The target is the TipAS antibiotic-recognition domain-containing protein from Calidithermus.

Target sequence: MKPLDELFREAGEAHHRAFAHAGGDDPQWPRWYAEYLHPRLQAYARRPLGREELAEWLARMGREVQGPGWPAQYARRFSEEYGRE

Starting nanobody, numbered sequentially rather than by an antibody scheme: QVQLQESGGGLVQPGGSLRLSCIASGRISSTFIVGWFRQVPGKERTFVSGILIGDDSTYYVNSVKGRFTISRDRAKNTVYLQMNSLKPEDTAVYYCAAKDGPDRYGYWGQGTQVTVSS

This is the structural model for those sequences.
């Protein structure tokens, strides 16, 4: 099972490929990331996560997370809020 | 925090070339994307080209592929856009922009005018 920060980085890379025409600039990115991540994050969560809950969490991360290394920061926050013990 | 400053715009004849520079002040991490957008009066800014700082992967809108090349000088914290075979349709204000994260581009320069006219 890959490190969670690598999964978030992978999502970012996949998003850039899908939105190459816009350089990854996508106002609805939390929904897109949620669709990509939904099937991939379940093994890291203590309970099943819905796509809408994940999209709302991602939108919150975009507002709250500052500074470099966003994949590691998102991984840390996800583990704290949803992670298995 | 990152501040961006563009330079290199100007007036050029069709078929000519220009090189734009974007100097970044502050710490650019390996997860940053630095890119160029352009804006024609009365229209929204549109993406032109970008580079992922961590591995130098490059991206181009189809209309500039083969004519524009994005690159960077790691030591100078500078991103370049080499624009060749310029067309009147390339006339715009060019903005350097950066993002770190899945959110929108959050850092913007003030823009540099490129005019392609005979």
């Amino acid at each position: 099972m890959k490190p969670l920060d690598e999964l978030f980085r992978e999502a970012g890379e996949a998003h850039h490929r899908a939105f190459a025409h816009a350089g990854g600039d996508d106002p609805q990115w939390p929904r897109w990331y949620a669709e990509y991540l939904h099937p991939r994050l379940q093994a890291y969560a203590r309970r099943p996560l819905g796509r809408e809950e994940l999209a709302e969490w991602l939108a919150r991360m975009g507002r709250e997370v500052q500074g470099p290394g966003w994949p590691a920061q998102y991984a840390r926050r996800f583990s704290e809020e949803y992670g298995r013990e | 925090q990152v501040q961006l400053q563009e330079s290199g715009g100007g007036l050029v004849q069709p078929g000519g070339s220009l090189r734009l520079s974007c100097i970044a002040s502050g710490r650019i991490s390996s997860t940053f994307i630095v890119g160029w957008f352009r804006q024609v009066p009365g229209k929204e800014r549109t993406f032109v080209s970008g580079i992922l700082i961590g591995d130098d992967s490059t991206y181009y809108v189809n209309s500039v592929k083969g004519r524009f090349t994005i690159s960077r000088d790691r030591a100078k914290n500078t991103v370049y856009l080499q624009m060749n075979s310029l067309k009147p349709e390339d006339t715009a204000v060019y903005y350097c922009a950066a993002k770190d994260g899945p959110d929108r581009y959050g850092y913007w320069g003030q823009g540099t005018q490129v005019t392609v006219s005979s």

All structures and binding changes described here are computational predictions, not experimental observations.

The first design makes the mutation P102G in CDR3, where the binder's proline rests against the target's Trp29, Tyr33, Trp70 and Tyr74. Its predicted association with the target is disfavored relative to the starting nanobody, which remains the baseline, meaning the best design so far. The model cannot place the variant reliably. Glycine probably gives up both the ring that meets these aromatics and the stiffness that shapes the loop.

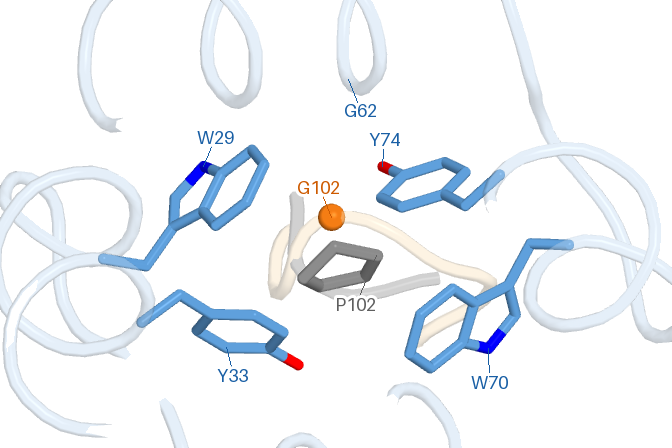
P102G, with the old side chain in gray, the new residue in orange, and target Trp29, Tyr33, Trp70 and Tyr74 in blue. Here and below, any dashes link polar atoms that lie close in one sampled model; some don't hold up in repeat predictions, and the text doesn't count them.

Next come S29T, K99G and G101P together. Binder Ser29 lies against target Pro68, while Lys99 grazes target His16 and Gly24, and Gly101 grazes target Trp70. Per the model, the combination probably impairs recognition. No dependable pose emerges. Adding a glycine and a proline may reshape CDR3, but no single mutation can be blamed.

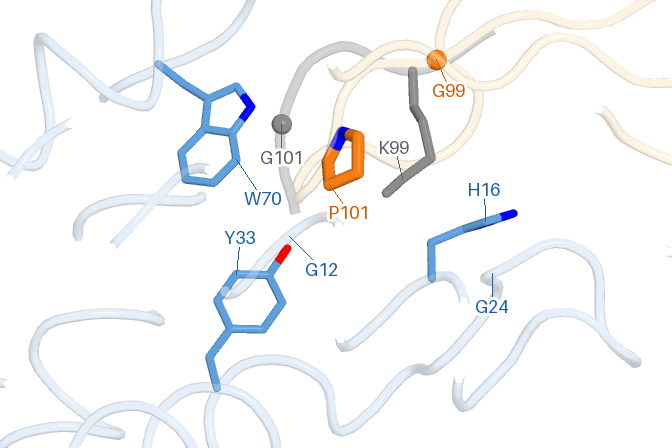
G101P and K99G near target Gly12, His16, Gly24, Tyr33 and Trp70.

K99R, D100P and R104W replace binder residues that only brush the target: Lys99 at His16 and Gly24, Asp100 along Gly67 to Trp70, and Arg104 at Asp25. This variant is expected to lose affinity. Its placement is uncertain, so contacts cannot explain the loss.

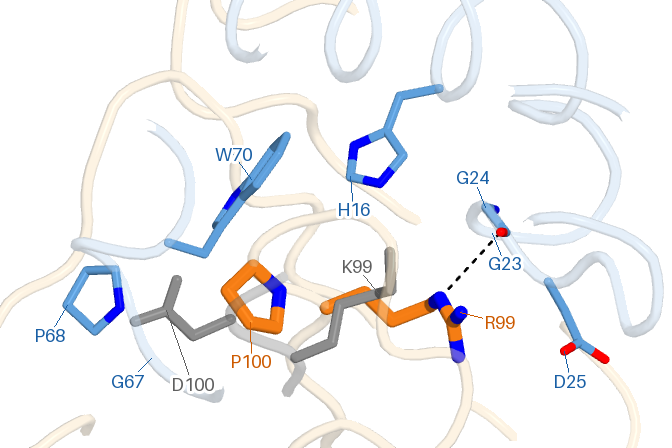
D100P and K99R near target His16, Gly24, Asp25, Pro68 and Trp70.

Another design combines T31V, Y59P and Y105P. Binder Thr31 meets target Trp70 and Pro71, Tyr59 meets target His16, and Tyr105 lies against target Gly23 and Asp25, hydrogen-bonding to the Gly23 backbone. What the trio does, basically, is reduce predicted binding. There is no reliable pose, though two new prolines could plausibly distort the binder's backbone.

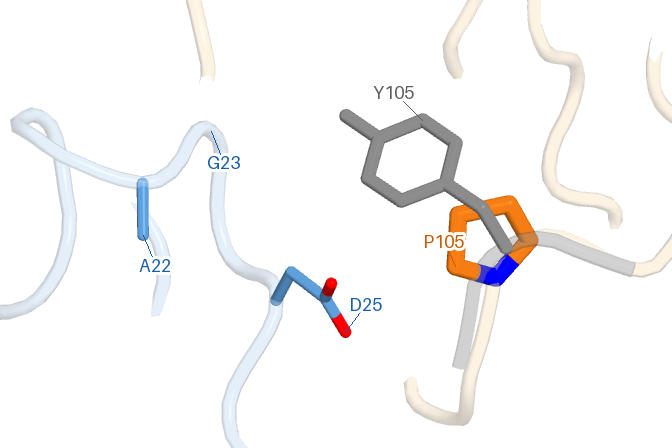
Y105P overlaid on the baseline's pose, beside target Ala22, Gly23 and Asp25.

D103R reverses the charge of a CDR3 residue in light contact with target Trp29 and Gly62. Our model suggests that it enhances recognition, and it becomes the baseline. Arg103 hydrogen-bonds to the target's Gly62 backbone, probably because arginine is a long-reaching donor and aspartate is a short acceptor. Elsewhere, binder Thr31 gains contact with target Arg9 and a hydrogen bond to Trp70, and binder Leu52 meets target His16, while some other packing is lost.

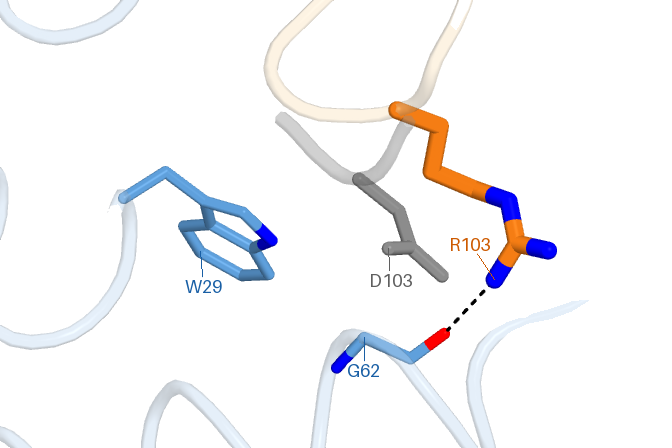
D103R beside target Trp29 and Gly62.

I33L alters a CDR1 side chain that sits against target His16. For the binder carrying it, predicted association is disfavored relative to the baseline. Leucine still reaches His16, but binder Thr31 loses its hydrogen bond to target Trp70. Moving the side chain's branch point may nudge the neighboring loop.

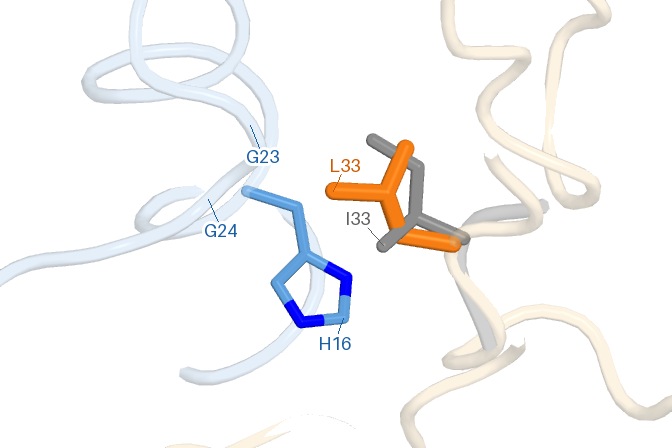
I33L beside target His16, Gly23 and Gly24.

K99W replaces a CDR3 lysine that now hydrogen-bonds to target His16 and the Gly24 backbone. Per the model, it probably impairs recognition severely. No convincing complex forms. A rigid, bulky indole is likely a poor substitute for a slender chain with a polar tip.

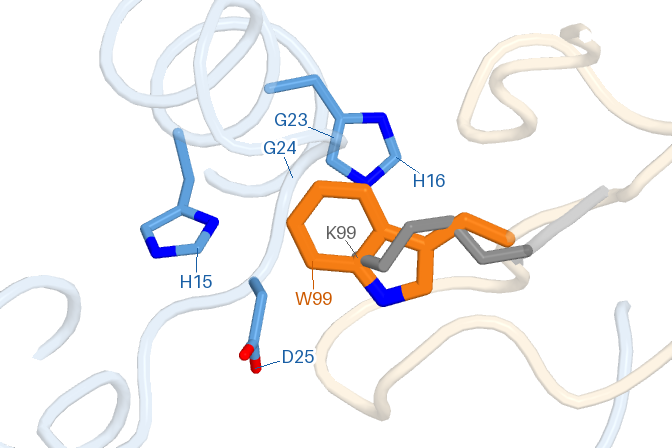
K99W among target His15, His16, Gly23, Gly24 and Asp25.

T31I changes the CDR1 threonine that touches target Arg9 and Trp70 and hydrogen-bonds to the latter. The variant is predicted to lose much of its affinity, and the model finds no trustworthy pose. Isoleucine adds bulk and removes the hydroxyl, and either could matter.

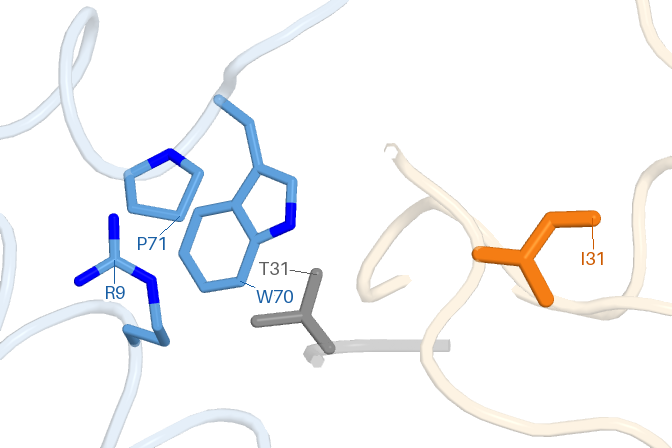
T31I overlaid on the baseline's pose, near target Arg9, Trp70 and Pro71.

I33S puts a small polar residue where binder Ile33 meets target His16. In essence, it leaves predicted binding as it was, so the baseline keeps isoleucine. Serine only skims His16, which binder Tyr59 now contacts. Binder Thr31 trades its Arg9 contact and Trp70 hydrogen bond for target Pro71, binder Phe47 gains target His21, and binder Asp55 loses a salt bridge to target Arg17. These changes may offset each other, and bulk at position 33 seems dispensable.

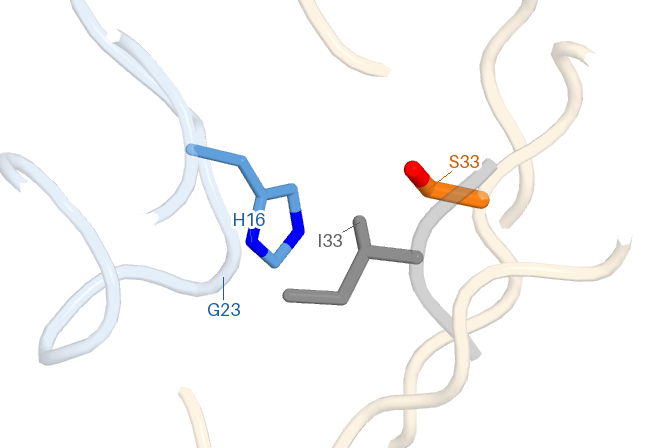
I33S beside target His16 and Gly23.

G101S adds a side chain to a CDR3 glycine whose backbone hydrogen-bonds to target His16. Our model suggests that this enhances recognition, so it joins D103R in the baseline. Ser101 hydrogen-bonds to target His16 and Tyr33, and through its backbone to Trp70. A small hydroxyl seems well suited to the polar groups on these rings. Binder Ser29 and Phe32 also settle against target Pro68, although the binder loses the Thr31 hydrogen bond and the Asp55 salt bridge.

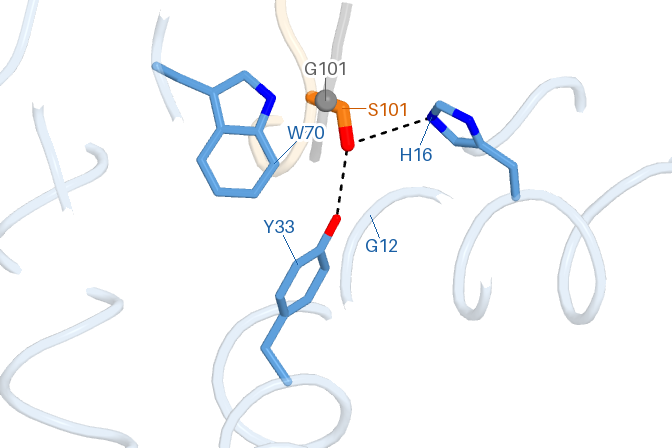
G101S among target Gly12, His16, Tyr33 and Trp70.

R27Q, T31V and F32W all fall in CDR1, where Arg27 and Phe32 lean on target Pro68, and Thr31 on target Trp70 and Pro71. Predicted association is strongly disfavored relative to the baseline. The binder shifts: Gln27 has no lasting contact, Val31 merely grazes Pro68, and Trp32 meets target Gly12 and Trp70. Binder Ser101 loses its hydrogen bonds to target His16 and Trp70, a plausible cost that cannot be assigned to one mutation.

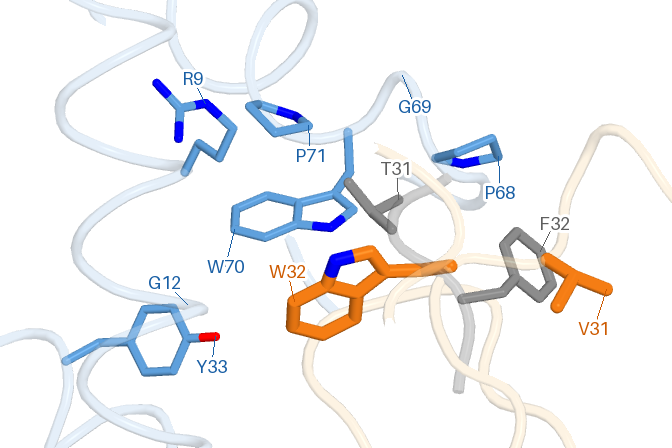
F32W and T31V near target Gly12, Pro68, Trp70 and Pro71.

I33L is now tried with Ser101 present, the binder's isoleucine still resting on target His16. Per the model, it probably impairs recognition greatly. Leucine keeps that contact, but binder Ser101 loses its bond to His16, Thr31 leaves target Trp70, and Asp55 approaches the like-charged target Glu13. Since serine is tolerated in the earlier background, leucine's shape is the likely problem.

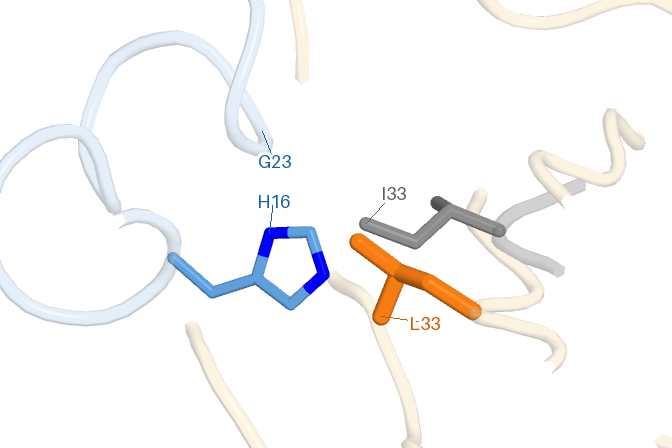
I33L beside target His16 and Gly23.

T31L replaces the binder threonine lying against target Trp70 and Pro71. The variant is expected to lose a great deal of affinity. Leu31 only brushes target Arg9, and in the shifted pose binder Ser29 and Phe32 leave target Pro68, while Ser101 loses its bond to target His16. As with isoleucine, a larger hydrophobic side chain appears not to fit.

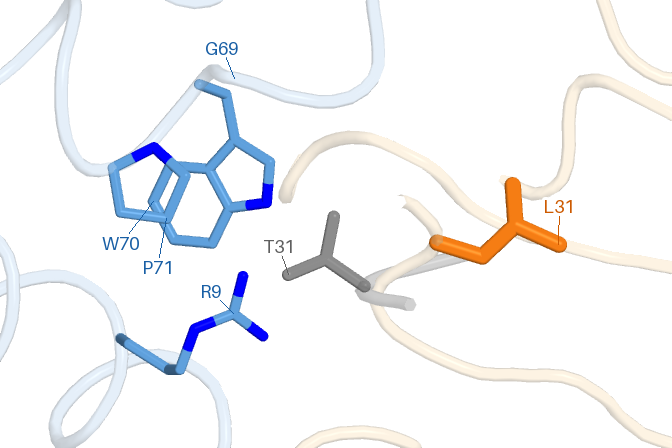
T31L near target Arg9, Gly69, Trp70 and Pro71.

P102I changes the binder proline nestled among target Trp29, Tyr33, Trp70 and Tyr74. What it does, basically, is reduce predicted binding sharply. Isoleucine touches the same aromatics, yet neighboring Ser101 loses its bonds to target His16 and Trp70. Proline probably matters for holding the backbone as well as for filling space.

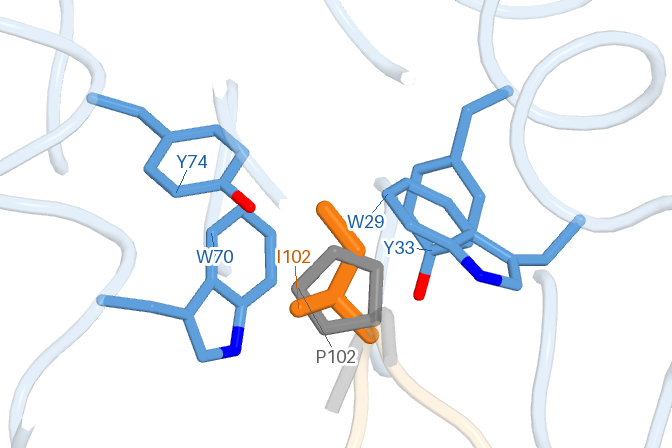
P102I among target Trp29, Tyr33, Trp70 and Tyr74.

P102M swaps that proline, in the same aromatic cluster, for a long, flexible side chain. Our model suggests that it greatly hinders recognition. Methionine keeps the aromatic contacts and even reaches target Phe8, but the same Ser101 bonds disappear, as does binder Arg103's bond to the target's Val65 backbone. Extra packing apparently cannot make up for altered loop geometry.

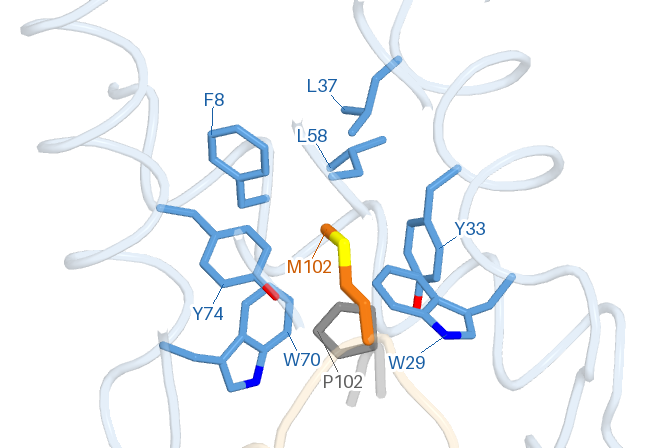
P102M among target Phe8, Trp29, Tyr33, Trp70 and Tyr74.

R103Q, R104P and Y105D rewrite a stretch of CDR3. Arg103 touches target Gly62 and bonds to the Val65 backbone. Arg104 forms a salt bridge with target Asp25 and lies along Asp26 and Pro27, while Tyr105 contacts target Gly23 and Asp25, bonding to the former's backbone. For this binder, predicted association is favored over the baseline, and all three mutations are kept. Gln103 only skims target Gln66 and Gly67, Pro104 grazes target Trp29, and Asp105 has no stable partner. The binder repositions, so that Ser30 hydrogen-bonds to target Glu13 and Thr31 meets target Arg9 and Gly12, while some CDR1 contacts with target Pro68 and Pro71 vanish. The gain may come from this new seating, though the mutations' separate roles are unknown.

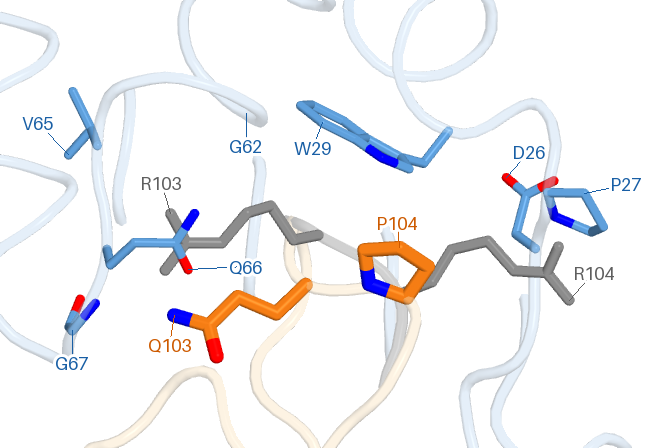
R103Q and R104P near target Pro27, Trp29, Gly62, Val65, Gln66 and Gly67.

This design is the best overall, with a confidently modelled interface and predicted binding far better than at the start. It carries G101S, D103Q (by way of arginine), R104P and Y105D.

Final sequence: QVQLQESGGGLVQPGGSLRLSCIASGRISSTFIVGWFRQVPGKERTFVSGILIGDDSTYYVNSVKGRFTISRDRAKNTVYLQMNSLKPEDTAVYYCAAKDSPQPDGYWGQGTQVTVSS

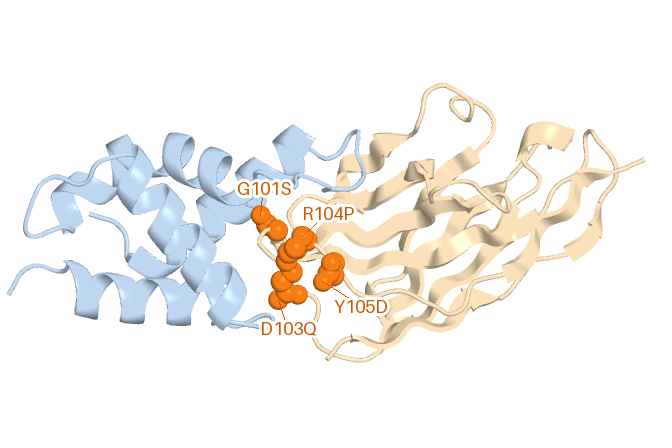
The final complex, with the target in pale blue, the binder in pale orange, and side chains that differ from the start as orange spheres.

Against this target, the predictions favor a small hydrogen-bonding residue at binder position 101 followed by proline at 102. In the final pose, Ser101 bonds to target His15 and Tyr33, and Pro102 rests on target Trp29 and Trp70. Nearby, binder Lys99 pairs with target Asp25, and binder Asp100 bonds to Trp70. In CDR1, small polar residues suit the target's helix, with Ser30 at target Glu13 and Thr31 at target Arg9, Gly12 and His16. Binder Ile33, Phe37, Phe47, Leu52 and Tyr59 supply hydrophobic packing between target His16 and Gly23, and binder Asp55 complements target Arg17.

The predictions disfavor larger hydrophobic residues at 31, leucine at 33, tryptophan at 99, and glycine, isoleucine or methionine at 102. They leave more freedom at 103 to 105, where giving up direct contacts can accompany a better overall fit.